# Minibinder design against a putative 3-methyladenine DNA glycosylase

The target is a putative 3-methyladenine DNA glycosylase from Verrucomicrobiota, or possibly one domain of it.

Target sequence: MRISSKFFEKGPVAAAKALVGKRMICGECSGIVVETEAYAAENDKAAHTFTKPSAKDFISNHKAGTAYIYLNYGMYWLANVLVKGNEGNGFILIRAIRPDKGIALMMERRGKKKIGDLCSGPGKLTIAFNIGGEDHGKSFTRNPKKFWFEETKEVTTVTSDKRIGISRSKNLLWRFLEKDSKFVSKKKGR

Starting binder sequence: MLTKPTLTRDELRDAMRDAGLGPEVERFLRDRPQDTFTVSQWGRAFTQAAESNALLREILADLDPDADESEVLAHQAAALRRLRAARR

Predicted complex (target, then binder):
């Protein structure tokens, strides 16, 4: 069952946690989301909305489930999902995926031979899935053409930890991981 | 020069010009009026330059897409050294 916009209409923390264990589909490629991070539009100094007018404009101009994609260090695309709901606005950063289909194509795009090297980081997975700046503003949910999420029948145990690569609001436990997954970018407690 | 997380405009210009990327850095700077640049801001100068420089494109493709700031800085510094060494 394809995940609808309502999934992203509550709040960024709840949605980021719930997204762990869902399948992301992009063309021939798919995999299970094993790691996410939540960023709140308000009261979160690590979020782009704290420092970037364009992020505030994006929230104003787009609906929940829209891809917010930016170039980190000017070099790597990072894919986020816009959340707009009654528990607040914000973003989910997709941090890592366990690949399940299109693995040979991912290996070609990444130039890697091990499945664990394909999507074990937010920059790695956008290369593997061929997601880039041209996808900014596309919907994961409203008549999606390139990418979407699907429910799975598997029960996923989710743990939380601190977010990675931020200098502010470092104590919030808004990084969510599939427990004991080998496919996360950084294991819990490291 | 790429050993610190913030560079002045002149520092960025000089570093890239010395590596043979003078036209590329001037194109990058023309649209950007600020006097200083962070790693995230000047990373676009490298990405844009790689559109017309095959060696730089190959070097950048070797960087871990999830590298931290210090790894990015070291990799960019090494890229400039390799480009300088390749000049005639």
């Amino acid at each position: 069952m394809r995940i609808s916009s309502k999934f992203f209409e509550k709040g960024p923390v709840a949605a980021a946690k719930a997204l762990v264990g869902k399948r992301m589909i992009c063309g021939e490629c798919s995999g299970i989301v094993v790691e996410t991070e939540a960023y709140a539009a308000e009261n979160d100094k690590a979020a782009h909305t704290f420092t970037k007018p364009s992020a505030k404009d994006f929230i104003s101009n787009h609906k929940a489930g829209t891809a917010y994609i930016y170039l980190n260090y000017g070099m790597y695309w990072l894919a986020n999902v816009l959340v707009k709901g009654n528990e607040g606005n914000g973003f989910i950063l997709i941090r890592a995926i366990r690949p399940d289909k299109g693995i040979a194509l991912m290996m070609e795009r990444r130039g890697k031979k091990k499945i664990g090297d394909l999507c074990s980081g937010p920059g790695k997975l956008t290369i593997a899935f061929n997601i880039g700046g041209e996808d900014h503003g596309k919907s994961f949910t409203r008549n999606p053409k390139k990418f979407w999420f699907e429910e799975t029948k598997e029960v996923t145990t989710v743990t939380s930890d601190k977010r990675i690569g931020i200098s502010r609001s470092k104590n919030l436990l808004w990084r969510f991981l599939e427990k004991d997954s080998k496919f996360v970018s950084k294991k819990k407690g490291r | 020069m790429l050993t610190k997380p913030t560079l002045t405009r002149d520092e960025l210009r000089d570093a890239m010009r010395d590596a043979g990327l003078g036209p590329e850095v001037e194109r990058f700077l023309r649209d950007r009026p600020q006097d200083t640049f962070t790693v995230s801001q000047w990373g676009r100068a490298f990405t844009q330059a790689a559109e017309s420089n095959a060696l730089l494109r190959e070097i950048l493709a070797d960087l871990d897409p999830d590298a931290d700031e210090s790894e990015v800085l070291a990799h960019q510094a090494a890229a400039l050294r390799r480009l300088r060494a390749a000049r005639r």

All structures and binding outcomes described here are computed predictions, not measurements.

1. The first variant is R82→Q, at a position in binder helix 5 that makes no stable contact with the target. Predicted binding comes out about level with the starting sequence, which remains the working design. The glutamine also stays clear of the target, so the charge here probably matters little.

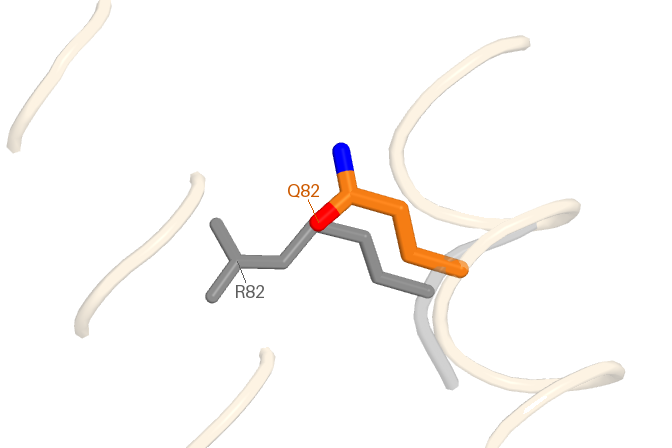
R82→Q, with the old side chain in gray and the new in orange; target residues are blue in close-ups, but none is near enough to appear here. In every panel, a dashed line is a polar contact in that particular model; the description keeps to bonds found in a majority of the models.

2. D31→E/V72→M/A78→R changes two binder residues outside the interface along with V72, which rests against target Y73 from helix 5. With these mutations, the binder is predicted to hold the target less tightly. M72 reaches target Y76 as well as Y73, and binder T47 gains contact with target M75. These added contacts do not explain the loss, and no single mutation can be blamed.

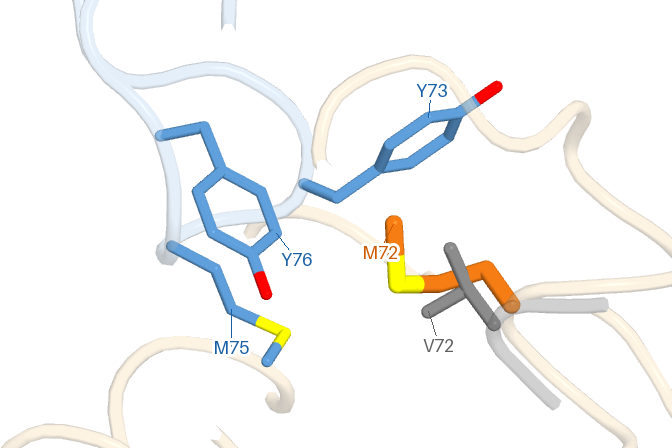
V72→M beside target Y73, M75 and Y76.

3. R27→A/D68→I/V72→M combines the same methionine with changes at binder R27, in helix 2 and off the interface, and D68, a loop residue that grazes target Y73. The predicted outcome for engagement is a large loss. The variant cannot be placed reliably on the target, so there are no contacts to show which mutation is responsible.

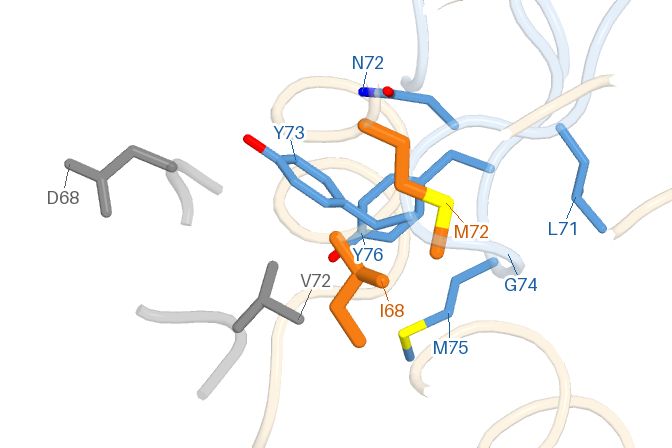
V72→M and D68→I overlaid on the working design's pose, with target L71 through Y76.

4. G43→V adds a branched side chain in binder helix 3, where glycine lightly brushes target Y73, G74 and M75. Modelled binding falls below that of the working design. The valine does make fuller contact with Y73 and M75, but its bulk may keep the helix from settling close to this target loop.

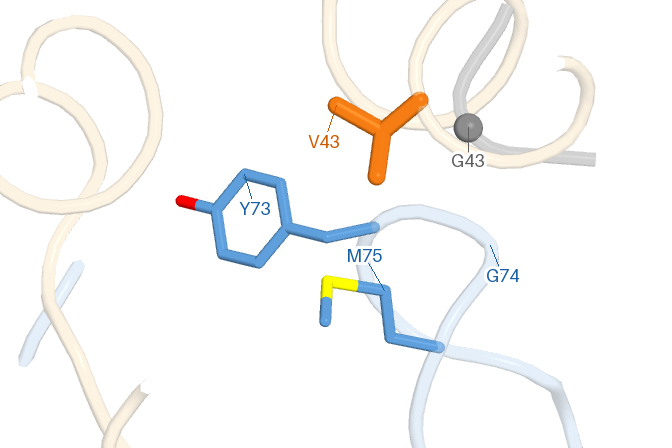
G43→V facing target Y73, G74 and M75.

5. W42→R/Q76→M replaces a helix 3 tryptophan that has no lasting target contact and a helix 5 glutamine that only just reaches target M75. With this pair, the binder is predicted to bind more tightly, and the variant becomes the working design. Binder M76 and T47 now both lie against target M75, while R42 stays out of the interface. A flexible, nonpolar methionine plausibly suits the target's methionine better than a polar amide does, although the two mutations are not tested separately.

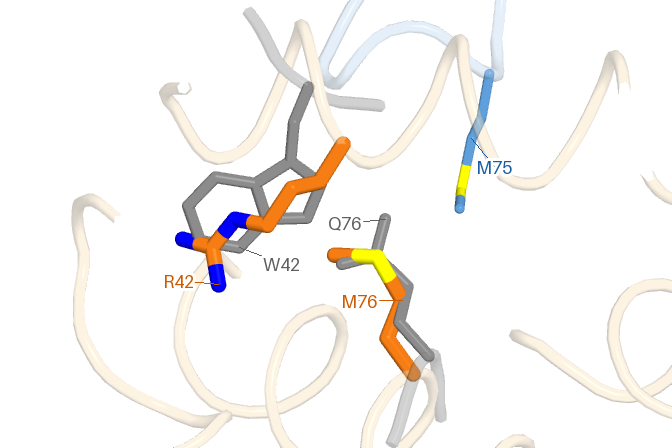
Q76→M and W42→R, shown with target M75.

6. A78→R, now alone, alters a helix 5 residue that does not engage the target. The computed outcome is essentially no change, and the mutation is not kept. The arginine finds no target partner either, which suggests it was not the main cause of the loss in variant 2.

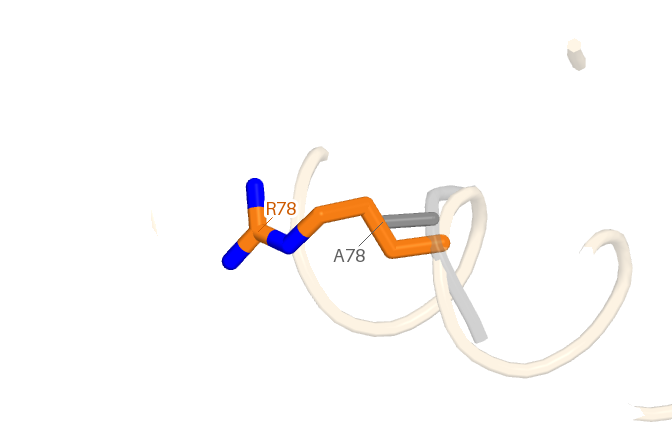
A78→R, with no target residue near enough to show.

7. E69→M removes a charge in binder helix 5, where the glutamate leans on target Y73 and shares a backbone hydrogen bond with it. Predicted binding is weaker than for the working design. Methionine keeps both interactions, so the contacts leave the result unexplained. Glutamate may simply be better at the start of a helix, where negative charge is often stabilizing.

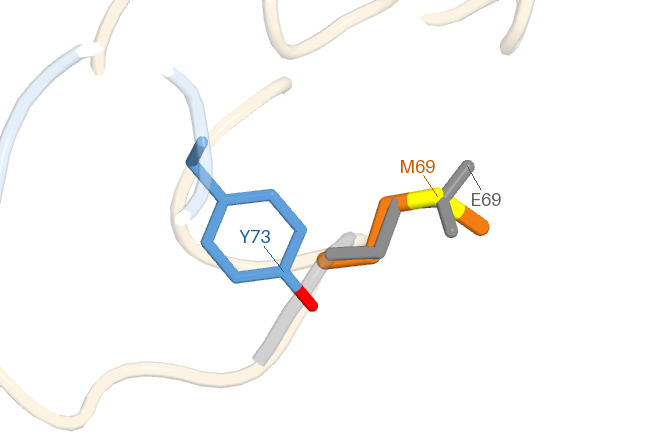
E69→M next to target Y73.

8. V72→M, this time by itself, lengthens a binder side chain that sits against target Y73. With it, the binder is expected to bind more tightly, and the mutation joins the working design. M72 spans target Y73 and Y76, and binder A67 gains a backbone hydrogen bond to Y73. In exchange, binder L63 loses its packing and backbone hydrogen bond with Y76, and binder E69 its packing with Y73. The longer, flexible chain probably fits the aromatic rings better. The losses in variants 2 and 3 may therefore reflect the accompanying mutations or the absence of W42→R/Q76→M.

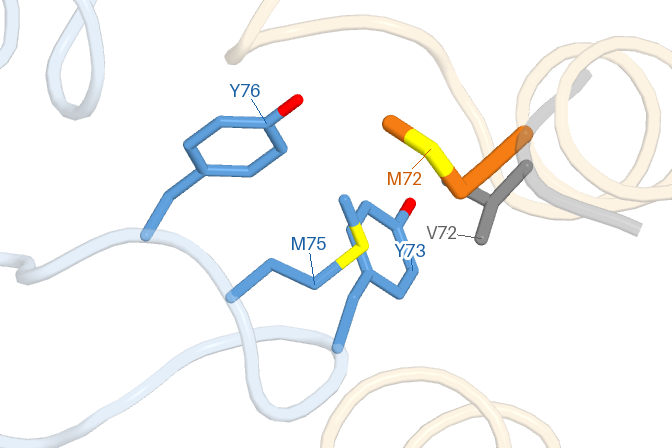
V72→M among target Y73, M75 and Y76.

9. L63→T/A67→T changes the binder loop between helices 4 and 5, where L63 now skims target M75 and Y76 and A67 makes the backbone hydrogen bond to target Y73. The modelled outcome is a large loss of engagement. No dependable binding pose emerges. Threonine branches close to the backbone and may distort the loop, though either mutation could be responsible.

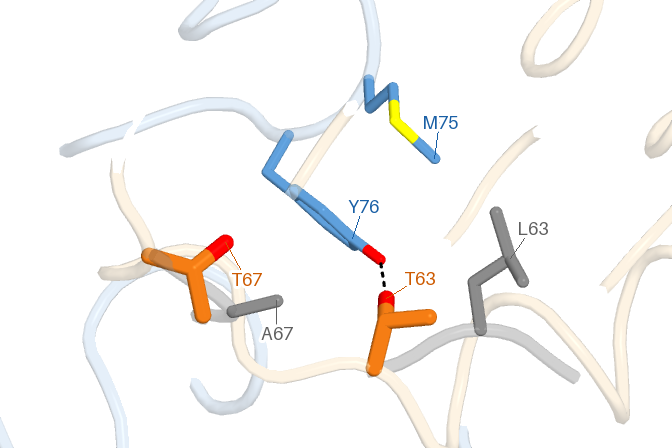
A67→T and L63→T, with target M75 and Y76.

10. G43→L/D66→E enlarges both the binder glycine facing target Y73 to M75 and the loop aspartate that nestles against target G121, P122 and G123. That aspartate also hydrogen bonds to the backbone of target G123 and K124. Predicted binding drops far below the working design, with no reliable placement on the target. Aspartate seems well sized to cap the start of this target helix, so an extra methylene could misplace the carboxylate. Crowding by the leucine is also plausible.

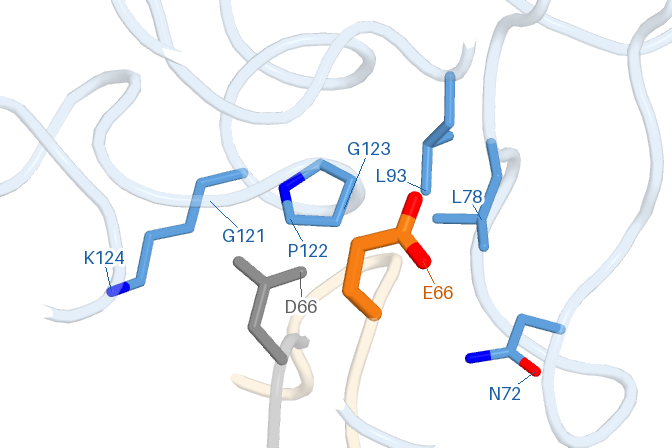
D66→E overlaid on the working design's pose, with target residues including G121, P122, G123 and K124.

11. D62→E/L63→E alters the end of binder helix 4, where D62 grazes target K112, and the adjoining leucine at the edge of target M75 and Y76. With both glutamates, the binder is predicted to bind less tightly. E62 has no stable target contact and E63 only brushes Y76. Binder A67 loses its hydrogen bond to target Y73, although E69 regains packing there. A charge beside a largely nonpolar patch may unsettle the loop, but its effect is not isolated.

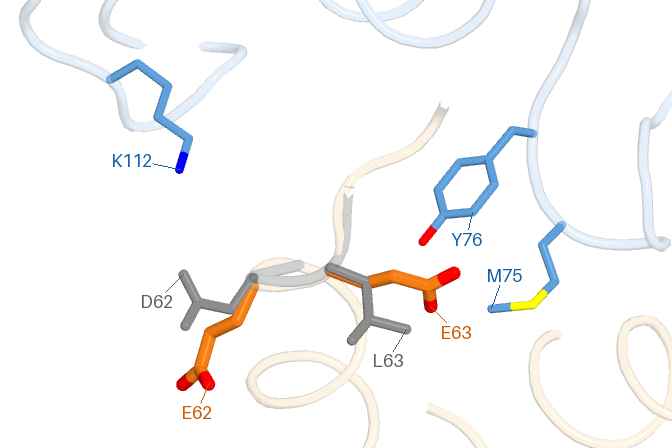
L63→E and D62→E, with target M75, Y76 and K112.

12. G43→D puts a carboxylate where the binder's glycine approaches target Y73, G74 and M75. The predicted outcome is a large loss, and the variant has no convincing pose. Aspartate probably adds the cost of burying a charge to the crowding suspected with valine. Every replacement tried here is consistent with a space best left to glycine.

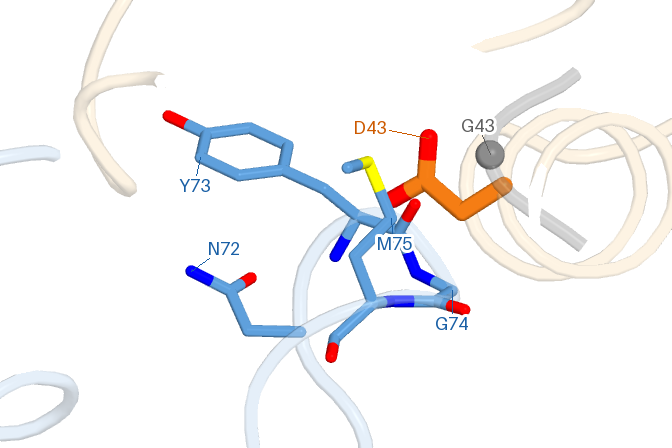
G43→D overlaid on the working design's pose, with target N72, Y73, G74 and M75.

13. D68→I makes a binder loop residue at the fringe of target Y73 hydrophobic. Computed binding is roughly on a par with the working design, which stays as it is. Isoleucine also makes only glancing contact, while binder E69 resumes packing against Y73. Position 68 seems too peripheral for a nonpolar side chain to add much.

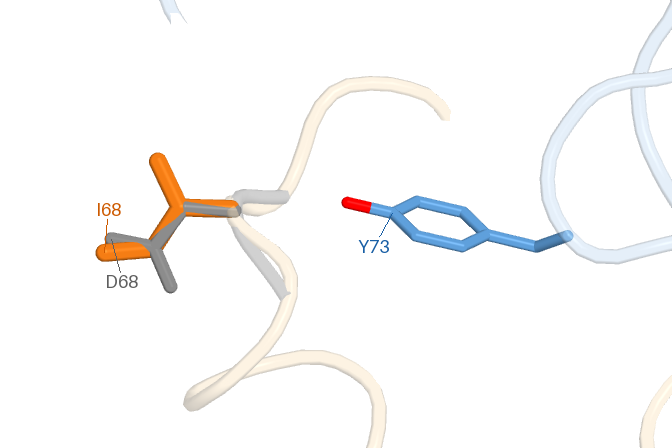
D68→I near target Y73.

14. L12→F/D18→E/R44→K changes two helix 1 residues outside the interface and a helix 3 arginine that lies against target G74. With these mutations, the binder is predicted to bind more tightly, and all three enter the working design. K44 keeps the contact with G74, and neither F12 nor E18 engages the target. The contacts do not account for the gain, which could come from the lysine's fit or from the binder's own fold.

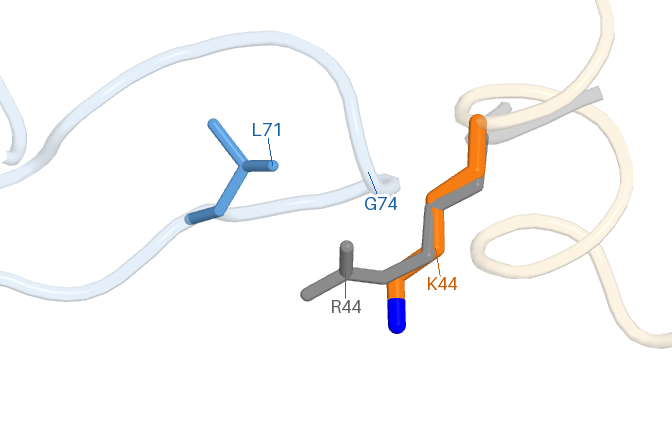
R44→K with target L71 and G74.

15. D62→P/A67→K replaces the binder aspartate that just reaches target K112 and the alanine that shares a backbone hydrogen bond with target Y73. The modelled outcome for engagement is a large loss. The binder shifts on the target, leaving P62 without stable contact and K67 merely brushing Y73. Binder K44 comes away from target G74, and a salt bridge between binder D64 and target K124 breaks. Proline's rigid backbone, lysine's bulk or both may reshape the loop.

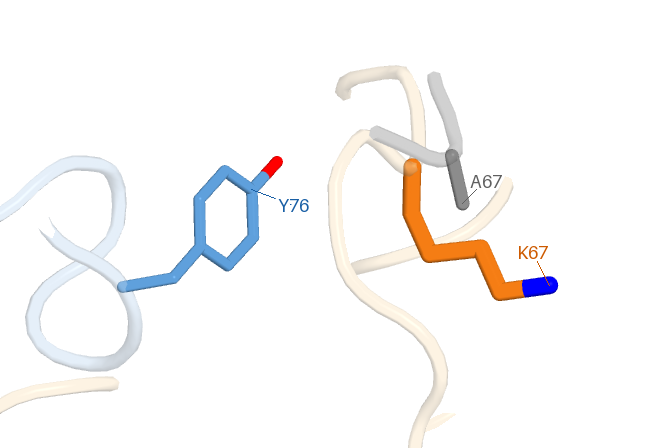
A67→K shown with target Y76.

16. L63→Q/P65→S makes two binder loop residues polar. L63 lightly touches target M75 and Y76, while P65 is tucked among target Y76, G123, K124 and I127. Predicted binding is far weaker than for the working design, and no trustworthy pose is found. Serine would give up both proline's nonpolar ring and its restraint on the loop, a likely cause, though the glutamine may contribute.

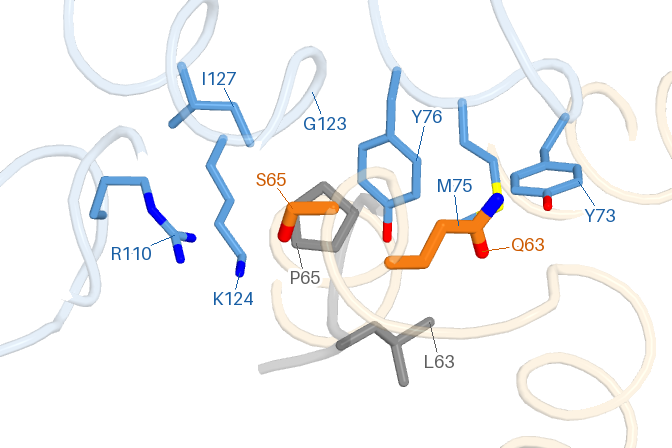
P65→S and L63→Q overlaid on the working design's pose, with target residues including M75, Y76, G123, K124 and I127.

The best design overall is variant 14, which carries L12→F/D18→E/W42→R/R44→K/V72→M/Q76→M. It is predicted to bind far better than the starting design, and its interface is modelled with confidence.

Final binder sequence: MLTKPTLTRDEFRDAMREAGLGPEVERFLRDRPQDTFTVSQRGKAFTQAAESNALLREILADLDPDADESEMLAHMAAALRRLRAARR

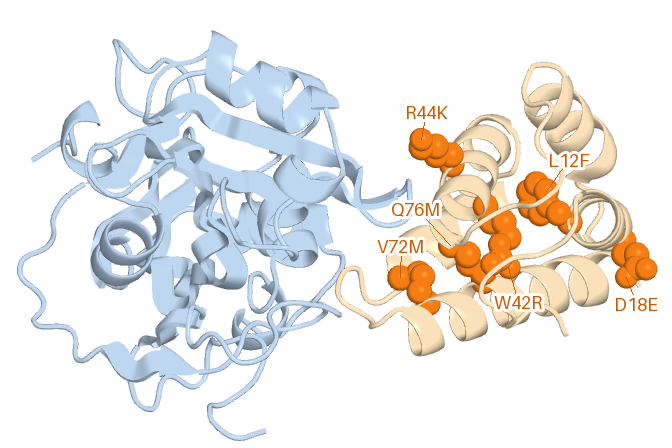
The final complex, with the target in pale blue, the binder in pale orange and the side chains that differ from the start as orange spheres.

The predictions favor a binder that holds both the target's Y73 to Y76 loop and the helix beginning at target P122. At that helix, binder P65 supplies a compact nonpolar ring, D66 hydrogen bonds to the backbone of target G123 and K124, and D64 pairs with K124. These residues look worth preserving, along with binder L63 and A67. The evidence is indirect, however, since D64 is never varied and the others change only in double mutants.

Around the target loop, the predictions favor flexible nonpolar side chains from helix 5. Binder M72, which rests on target Y73 in the final complex, has the clearest support. Binder M76 arrives together with R42, and its contact with target M75 is not among the main ones in the final complex. Binder V39 and S40 also lie against target Y73, K44 against G74 and L60 against M75, while A67 and E69 make backbone hydrogen bonds with Y73. Glycine is preferred at binder position 43, and glutamate over methionine at 69. The changes to avoid are bulk or charge at 43 and combinations that put polar residues at 63 or 65, larger ones at 66 or 67, or proline at 62. The single mutations tried at 68, 78 and 82 make little predicted difference.